Shaping a nanobody against a PAS domain-containing protein

The surface covered by this nanobody lay on a PAS domain-containing protein from Erythrobacteraceae, where a helix ran beside several strands and a short loop. The target shown may be a single domain of that protein.

Target: MGDGGIDQGQLDRLFTSALEAAVARIEKDGHFFPLVFELRANGIIHNLAVLDLAPINGSEGVRERLAELLRPRAESGKIHAVAIVLHRPSEKAFCVQMRASNYSRDIEVPFSIGVEGLIRRRRRVTLGDFTAEQATNAIF

Starting nanobody: QLQLVESGGGLVQAGGSMRLSCAASGSISADVMGWHRQAPGKQRELVAAILRTLTRYDDSVKGRFTISRDNTKNTVYLQMNSLKVEDTAVYYCARKPPLESNEIYWGQGTQVTVSS

This is the structural model for those sequences.
Amino acid sequence: MGDGGIDQGQLDRLFTSALEAAVARIEKDGHFFPLVFELRANGIIHNLAVLDLAPINGSEGVRERLAELLRPRAESGKIHAVAIVLHRPSEKAFCVQMRASNYSRDIEVPFSIGVEGLIRRRRRVTLGDFTAEQATNAIF
Amino acid sequence: QLQLVESGGGLVQAGGSMRLSCAASGSISADVMGWHRQAPGKQRELVAAILRTLTRYDDSVKGRFTISRDNTKNTVYLQMNSLKVEDTAVYYCARKPPLESNEIYWGQGTQVTVSS
């Protein structure tokens, strides 16, 4: 049993919300800037605006800058978990970084983009199999 | 623990339609739900999966099968249209939590037989 951490159902809910948002952005725009979702202490999932994170659009610096922004919120108890979604265009995948006091994994999500519709052609995302890797928890 | 009960299988003529249902004894709203099938002498294979609004299909059923869910009834459906003899199999409902489970929870299966 977790020792005061978030339960698995809440982690699952946060992950699936972040995943749906990333897919929607890919289908609409073909790309996205890093997405950040917070599970707040009151159970509400909140999406931080991309513009609030614009100064951290460096490659490897993105992870460190997000941790610097989120760590105080985690330490103060305002948030119980986060999901950070990063687009990896060269690998046709995105990564969902899940962090809570009792959970720290990076979920690799491969995807492909098809085009649907004969008249109004639209992007449609198909997801591949997820793989997970343990990751250093720089936030909680 | 959480139980999965399939229904809706049976005999149908090629070209026909059939809907399978899978009722769960508890909430499935955050789980990966799916249908697998096993034909005689073959291994069980994924047919379709759904996670919230996101769906995935085996290529052999794309455009003919539709997976859907009703979270208020904890039920997942598989609508099968334009059925082929090759679709004959036992169809199993499957449940997998998305992040941590190495376990897939299976139903008992329902036979679908497509006659020519």
């Amino acid at each position: 049993m977790g020792d005061g951490g978030i339960d698995q159902g809440q982690l699952d809910r946060l992950f699936t919300s972040a995943l749906e948002a990333a897919v929607a952005r890919i289908e609409k725009d073909g790309h996205f800037f890093p997405l950040v979702f917070e599970l707040r202490a009151n159970g509400i999932i909140h999406n931080l605006a991309v513009l609030d994170l614009a100064p951290i659009n460096g490659s490897e610096g993105v992870r460190e800058r997000l941790a610097e922004l989120l760590r105080p919120r985690a330490e103060s108890g305002k948030i119980h978990a986060v999901a950070i979604v990063l687009h990896r265009p060269s690998e046709k995948a995105f990564c969902v970084q899940m962090r809570a006091s009792n959970y720290s994994r990076d979920i690799e999500v491969p995807f492909s983009i098809g085009v649907e519709g004969l008249i109004r052609r639209r992007r449609r995302v198909t997801l591949g199999d997820f793989t997970a890797e343990q990751a250093t928890n720089a936030i909680f | 623990q959480l139980q999965l009960v399939e229904s809706g299988g049976g005999l149908v003529q090629a070209g026909g339609s059939m809907r399978l249902s899978c009722a769960a004894s508890g909430s499935i709203s955050a789980d990966v739900m799916g249908w697998h099938r096993q034909a005689p002498g073959k291994q069980r294979e994924l047919v379709a999966a759904i996670l919230r609004t996101l769906t995935r299909y085996d290529d052999s059923v794309k455009g003919r099968f539709t997976i859907s869910r009703d979270n208020t009834k904890n039920t997942v459906y598989l609508q099968m249209n334009s059925l082929k003899v090759e679709d004959t199999a036992v169809y199993y409902c499957a449940r997998k939590p998305p992040l941590e489970s190495n376990e897939i929870y299976w139903g008992q299966g329902t036979q679908v037989t497509v006659s020519s």

Numbering is sequential along each chain and follows no antibody scheme. All structures and effects on binding were computational predictions, and none was measured. Each variant was made from the best design so far, called the template. Changed residues belong to the binder, and the partners they touch belong to the target.

1. T53I replaced a CDR2 threonine that hydrogen-bonded to target Glu20. Relative to the template, the predicted interaction was weaker. No reliable pose emerged, but isoleucine lacks a hydroxyl and probably gave up a polar contact.

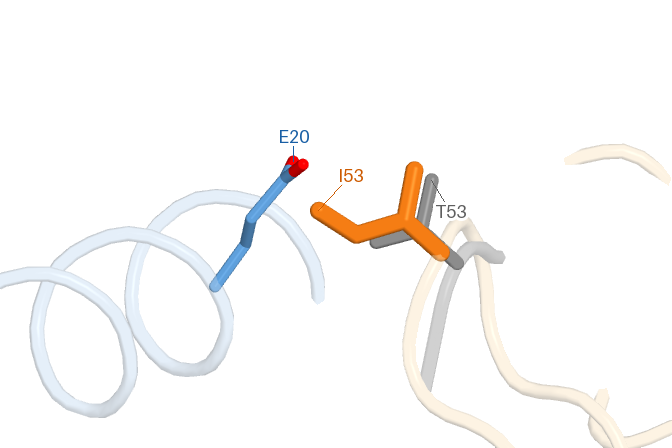
T53I beside target Glu20, with the old side chain gray, the new one orange and the target blue. Dashes in these pictures mark polar contacts in a single prediction; the text counts only contacts that most of the models share.

2. P98H changed a CDR3 proline resting on Asp12, Phe15 and Thr16 of the target helix. This form was predicted to grip far less tightly. Its placement was uncertain, though histidine may have been too bulky so close to the helix.

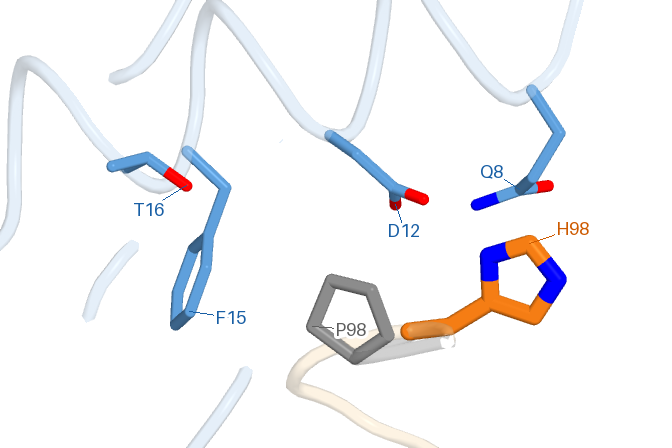
P98H with target Asp12, Phe15 and Thr16.

3. L54Y/E100G altered Leu54, which lay against target Val23, and Glu100, which grazed Gln8 and Arg105. The computed effect on binding was strongly unfavorable. With no dependable structure, neither change could be singled out.

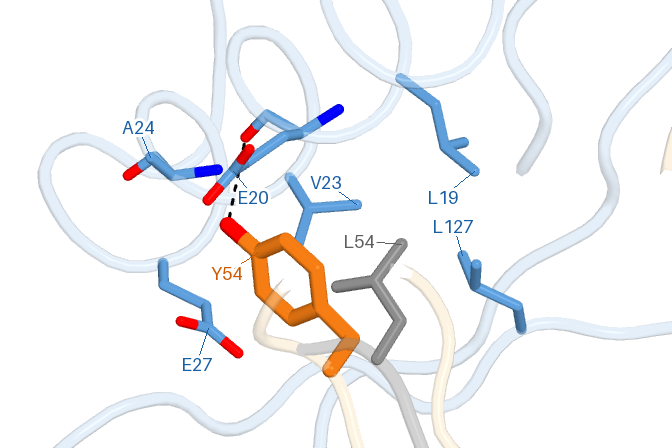
L54Y with target Leu19, Glu20, Val23 and Leu127.

4. T53H/L99V replaced the threonine bonded to target Glu20 and a CDR3 leucine nestled among Leu11, Phe15, Tyr103 and Ile107. The binder was now expected to bind less readily. Its contacts were unresolved; shorter valine may have underfilled the hydrophobic patch, or losing the threonine may have mattered.

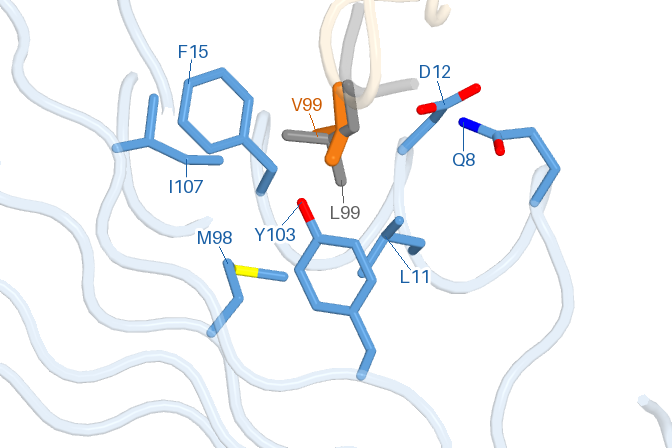
L99V with target Leu11, Phe15, Tyr103 and Ile107.

5. R56Y/L99G removed that same leucine along with Arg56, which formed a salt bridge to target Asp129. The modelled interaction was much weaker than the template's. No clear pose was found, but losing both a charge pair and a hydrophobic side chain was a plausible cause.

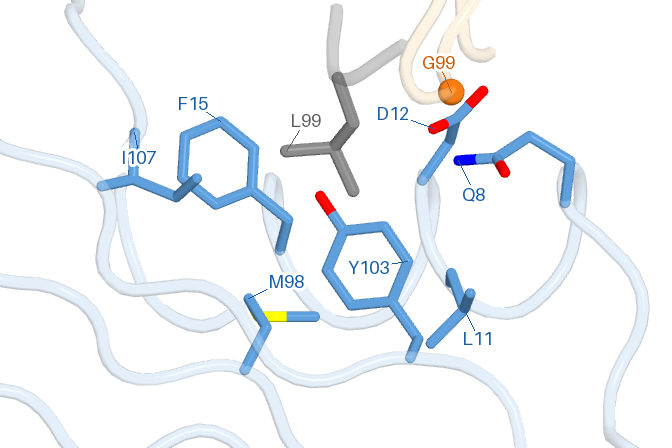
L99G laid onto the template's pose, near target Leu11, Phe15 and Ile107.

6. L51A/L99I changed Leu51, which touched target Thr16 and Phe130, and Leu99 in its hydrophobic patch. The predicted grip of this form was far looser, and its position was unsettled. Alanine's small size or isoleucine's different branching could have spoiled the fit.

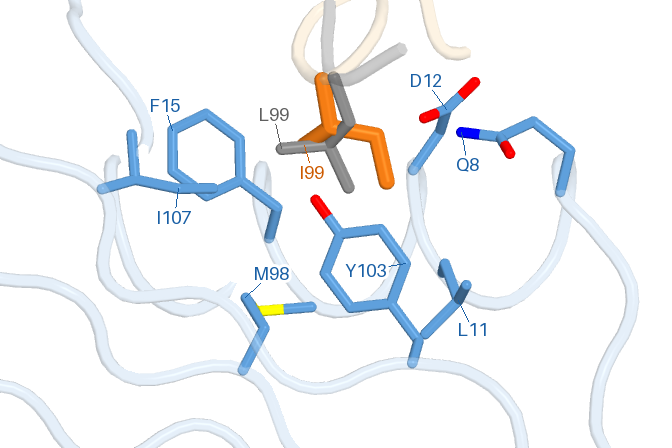
L99I with target Leu11, Phe15, Tyr103 and Ile107.

7. R52N replaced an arginine that hydrogen-bonded to target Thr16 and Ser17 and formed a salt bridge with Glu20. The change was computed to be unfavorable for binding. New contacts could not be assigned, but short, neutral asparagine presumably could not replace the charge pair.

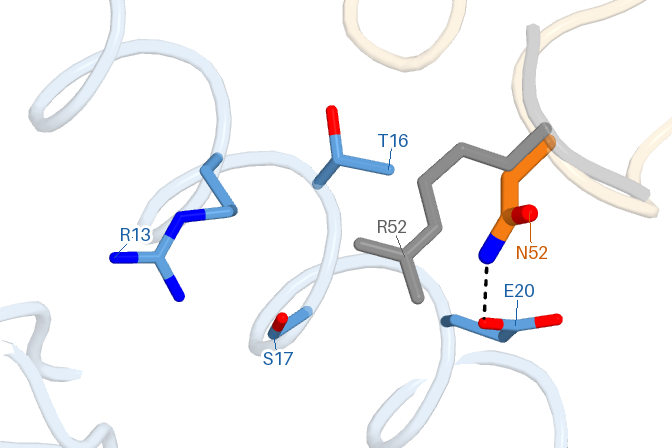
R52N with target Thr16, Ser17 and Glu20.

8. A30H/R52H put histidines in place of that arginine and of Ala30, a CDR1 residue against target Asp12. The binder was predicted to engage less readily, with no trustworthy pose. Histidine is mostly uncharged, so the pairing with Glu20 may again have suffered, although A30H could have contributed.

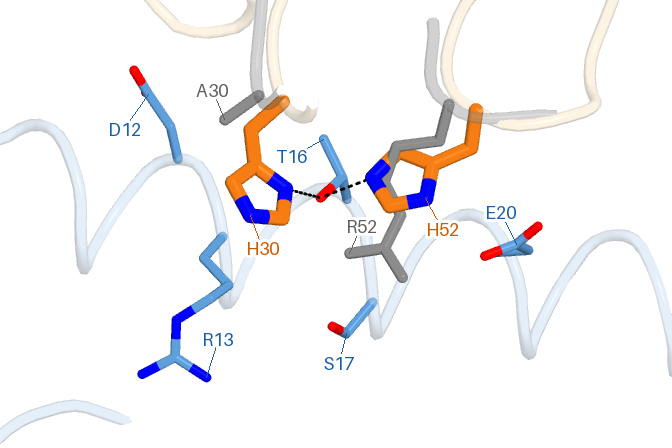
A30H/R52H with target Asp12, Thr16 and Glu20.

9. K96L/E100G changed Lys96, which had no steady partner, and Glu100, which brushed target Gln8 and Arg105. Compared with the template, the predicted interaction weakened sharply. No firm placement emerged, and the sparse original contacts did not explain the loss.

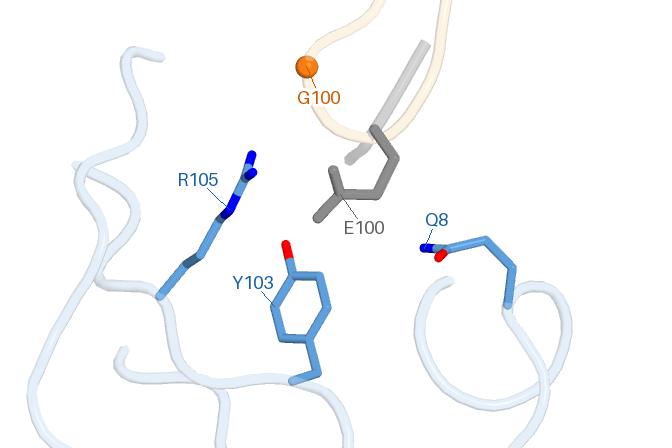
E100G laid onto the template's pose, near target Gln8, Tyr103 and Arg105.

10. R56Y/P98N replaced the arginine paired with target Asp129 and the proline against the helix. This form was expected to hold much less tightly. Its geometry was uncertain; polar asparagine may have suited target Phe15 poorly, but its effect could not be separated from that of R56Y.

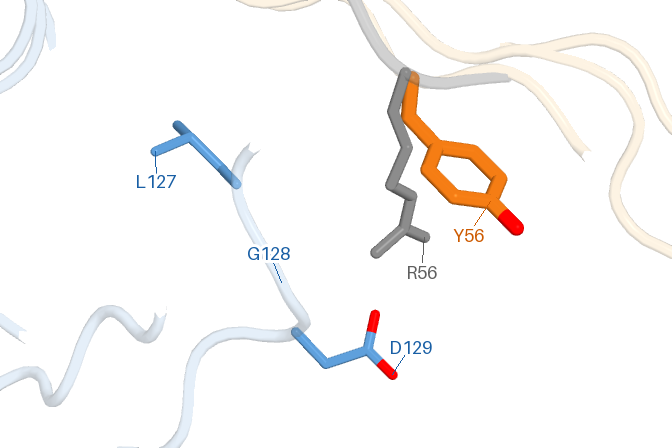
R56Y laid onto the template's pose, near target Leu127, Gly128 and Asp129.

11. P98V/E100G changed the same proline and the glutamate near target Gln8 and Arg105. The computed effect was about neutral, so the starting design remained the template. Val98 touched target Phe15, Gly100 made a backbone hydrogen bond to Arg105, and binder Lys96 gained a bond to the backbone of Phe130. A compact nonpolar residue therefore seemed acceptable at 98, and the glutamate dispensable in this setting.

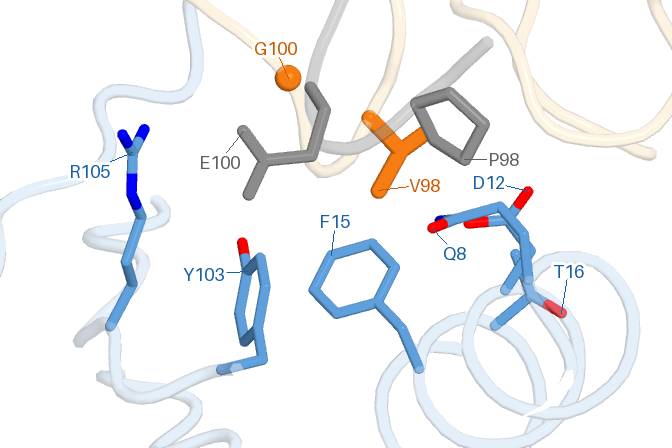
P98V/E100G with target Phe15 and Arg105.

12. L51Y/R56K changed the leucine on target Thr16 and Phe130 and the arginine paired with Asp129. The binder was now predicted to bind far more readily, and it became the template. Tyr51 hydrogen-bonded to Thr16 and lay against Leu19 and Phe130, while Lys56 touched Thr126 and made no salt bridge. Binder Val32, Lys96 and Pro98 also gained contacts with Phe130, and binder Asp31 no longer sat near the like charge of Asp12. The larger ring may have seated the nanobody better, though the changes came together.

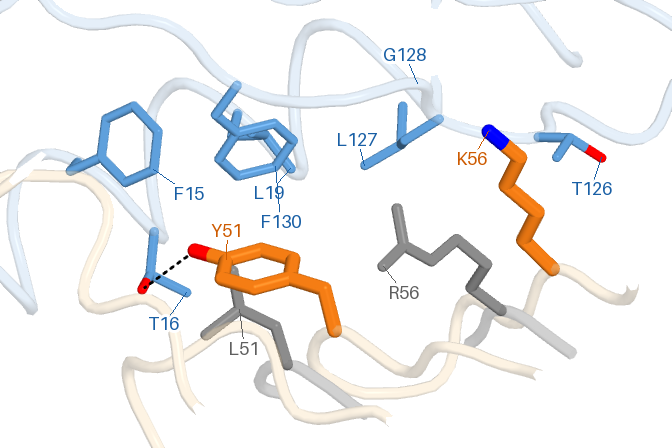
L51Y/R56K with target Thr16, Leu19, Thr126 and Phe130.

13. E100L replaced a glutamate that now touched target Gln8, lay near Asp12 and made a backbone hydrogen bond to Arg105. Relative to the new template, the modelled interaction was weaker. Leucine kept the Gln8 and Arg105 contacts and removed a likely repulsion, so the contacts did not account for the result.

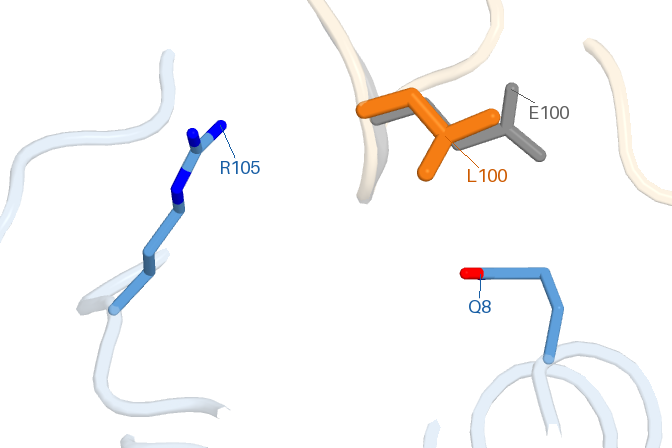
E100L with target Gln8 and Arg105.

14. Y51L/L54Y removed the tyrosine on target Thr16, Leu19 and Phe130 and enlarged the leucine on Val23 and Leu127. This form was predicted to grip far less tightly and had no well-defined pose. A ring at 54 apparently could not stand in for one at 51.

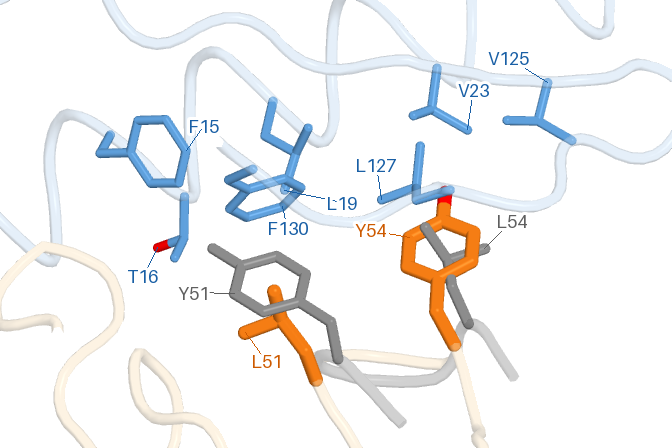
Y51L/L54Y with target Leu19, Val23, Leu127 and Phe130.

15. Y51L/E100L paired the same reversal at 51 with loss of the glutamate beside target Gln8 and Arg105. The computed effect was strongly unfavorable, and the contacts were indeterminate. Because E100L alone had cost less, the comparison suggested that the ring at 51 mattered.

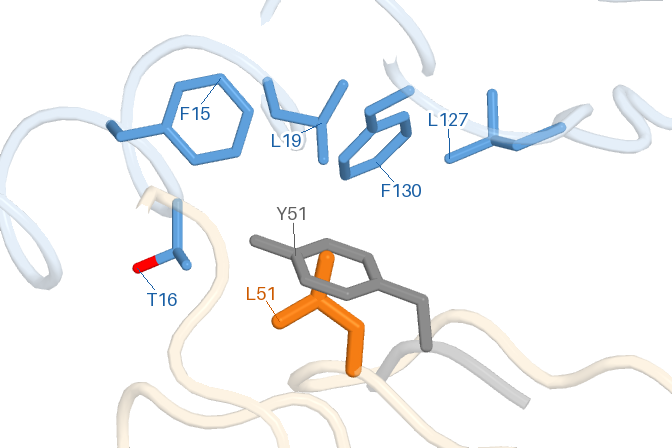
Y51L with target Thr16, Leu19 and Phe130.

16. Y51F removed only the hydroxyl from the tyrosine that bonded to target Thr16 and touched Leu19 and Phe130. The binder was expected to bind more readily, and this variant became the template. Phe51 nestled among target Phe15, Leu19, Leu127 and Phe130, suggesting that this hydrophobic site rewarded the ring more than the hydrogen bond.

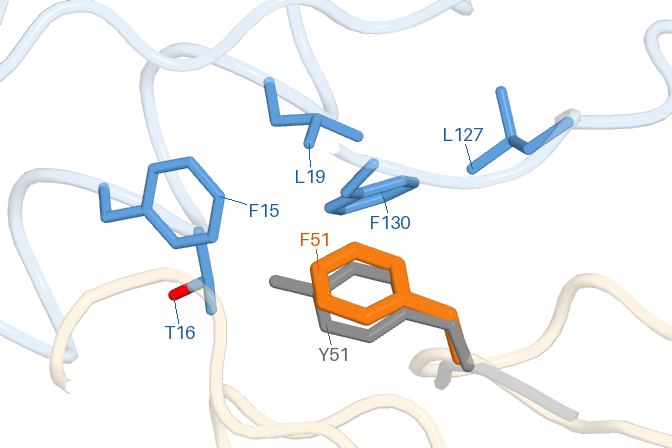
Y51F with target Phe15, Leu19, Leu127 and Phe130.

17. S29G/R52M changed Ser29, which skimmed target Asp12 and Thr16, and Arg52, which leaned on Thr16 and paired with Glu20. Against the template, the predicted interaction was far weaker, with no credible placement. Methionine offers length without charge, again pointing to the salt bridge, though glycine might also have loosened CDR1.

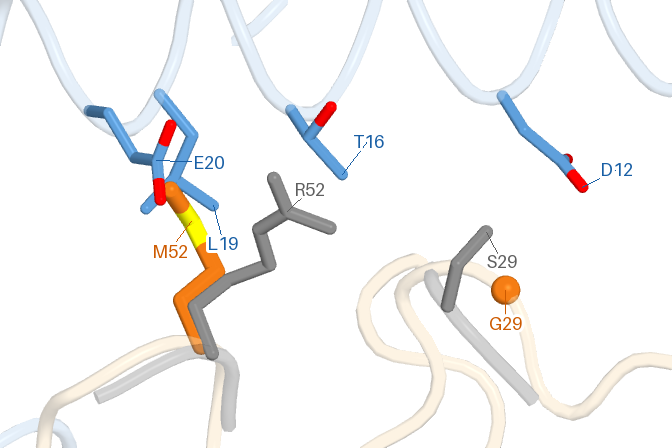
S29G/R52M laid onto the template's pose, near target Asp12, Thr16 and Glu20.

18. L54Y/K56R changed the leucine on target Val23 and Leu127 and the lysine on Thr126. This form was predicted to grip more tightly, and both changes were kept. Tyr54 spread across target Leu19, Glu20, Val23 and Leu127. Arg56 touched Thr126 and Gly128 and hydrogen-bonded to the backbone of Leu127, while binder Lys96 gained a salt bridge to Asp129. Both earlier variants with Tyr54 had carried Leu51, so its value may have depended on Phe51, or the gain may have come from arginine.

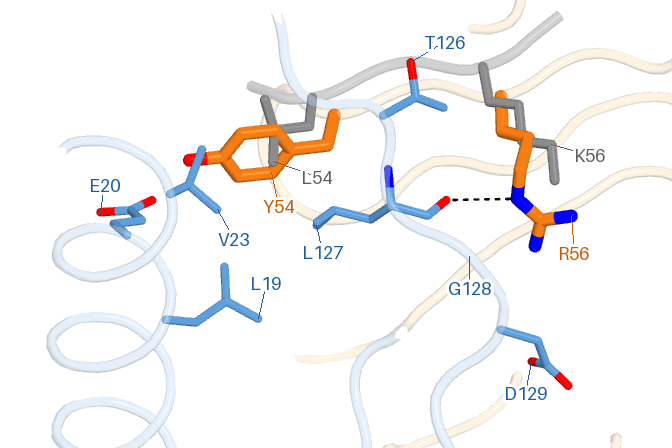
L54Y/K56R with target Leu19, Val23, Thr126 and Leu127.

Variant 18 was the best design, with a confidently modelled interface and far better predicted binding than the start. Since position 56 had returned to arginine, its net changes were just L51F/L54Y.

Final nanobody: QLQLVESGGGLVQAGGSMRLSCAASGSISADVMGWHRQAPGKQRELVAAIFRTYTRYDDSVKGRFTISRDNTKNTVYLQMNSLKVEDTAVYYCARKPPLESNEIYWGQGTQVTVSS

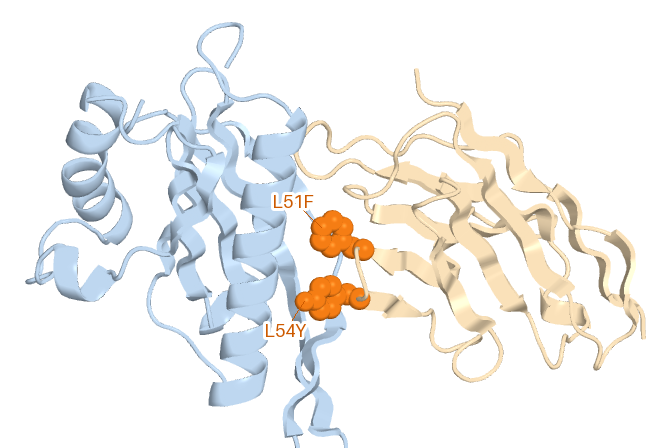
The final complex, with the target pale blue, the binder pale orange and the L51F/L54Y side chains as orange spheres.

Overall, the predictions favored a hydrophobic center built around target Phe15, Leu19 and Phe130. In the binder, that meant an aromatic ring at 51, preferably phenylalanine, a compact nonpolar residue such as proline at 98, and leucine at 99 reaching toward target Leu11, Tyr103 and Ile107. Tyrosine at 54 was favored only alongside Phe51 and Arg56.

Around that center, they favored positive side chains: binder Arg52 facing target Glu20, Lys96 facing Asp129, and Arg56 reaching the backbone of Leu127. They disfavored uncharged replacements at 52, isoleucine for the threonine at 53, histidine at 98 and leucine at 100. Shortening or reshaping Leu99 also accompanied poorer predictions, although it was never tried alone.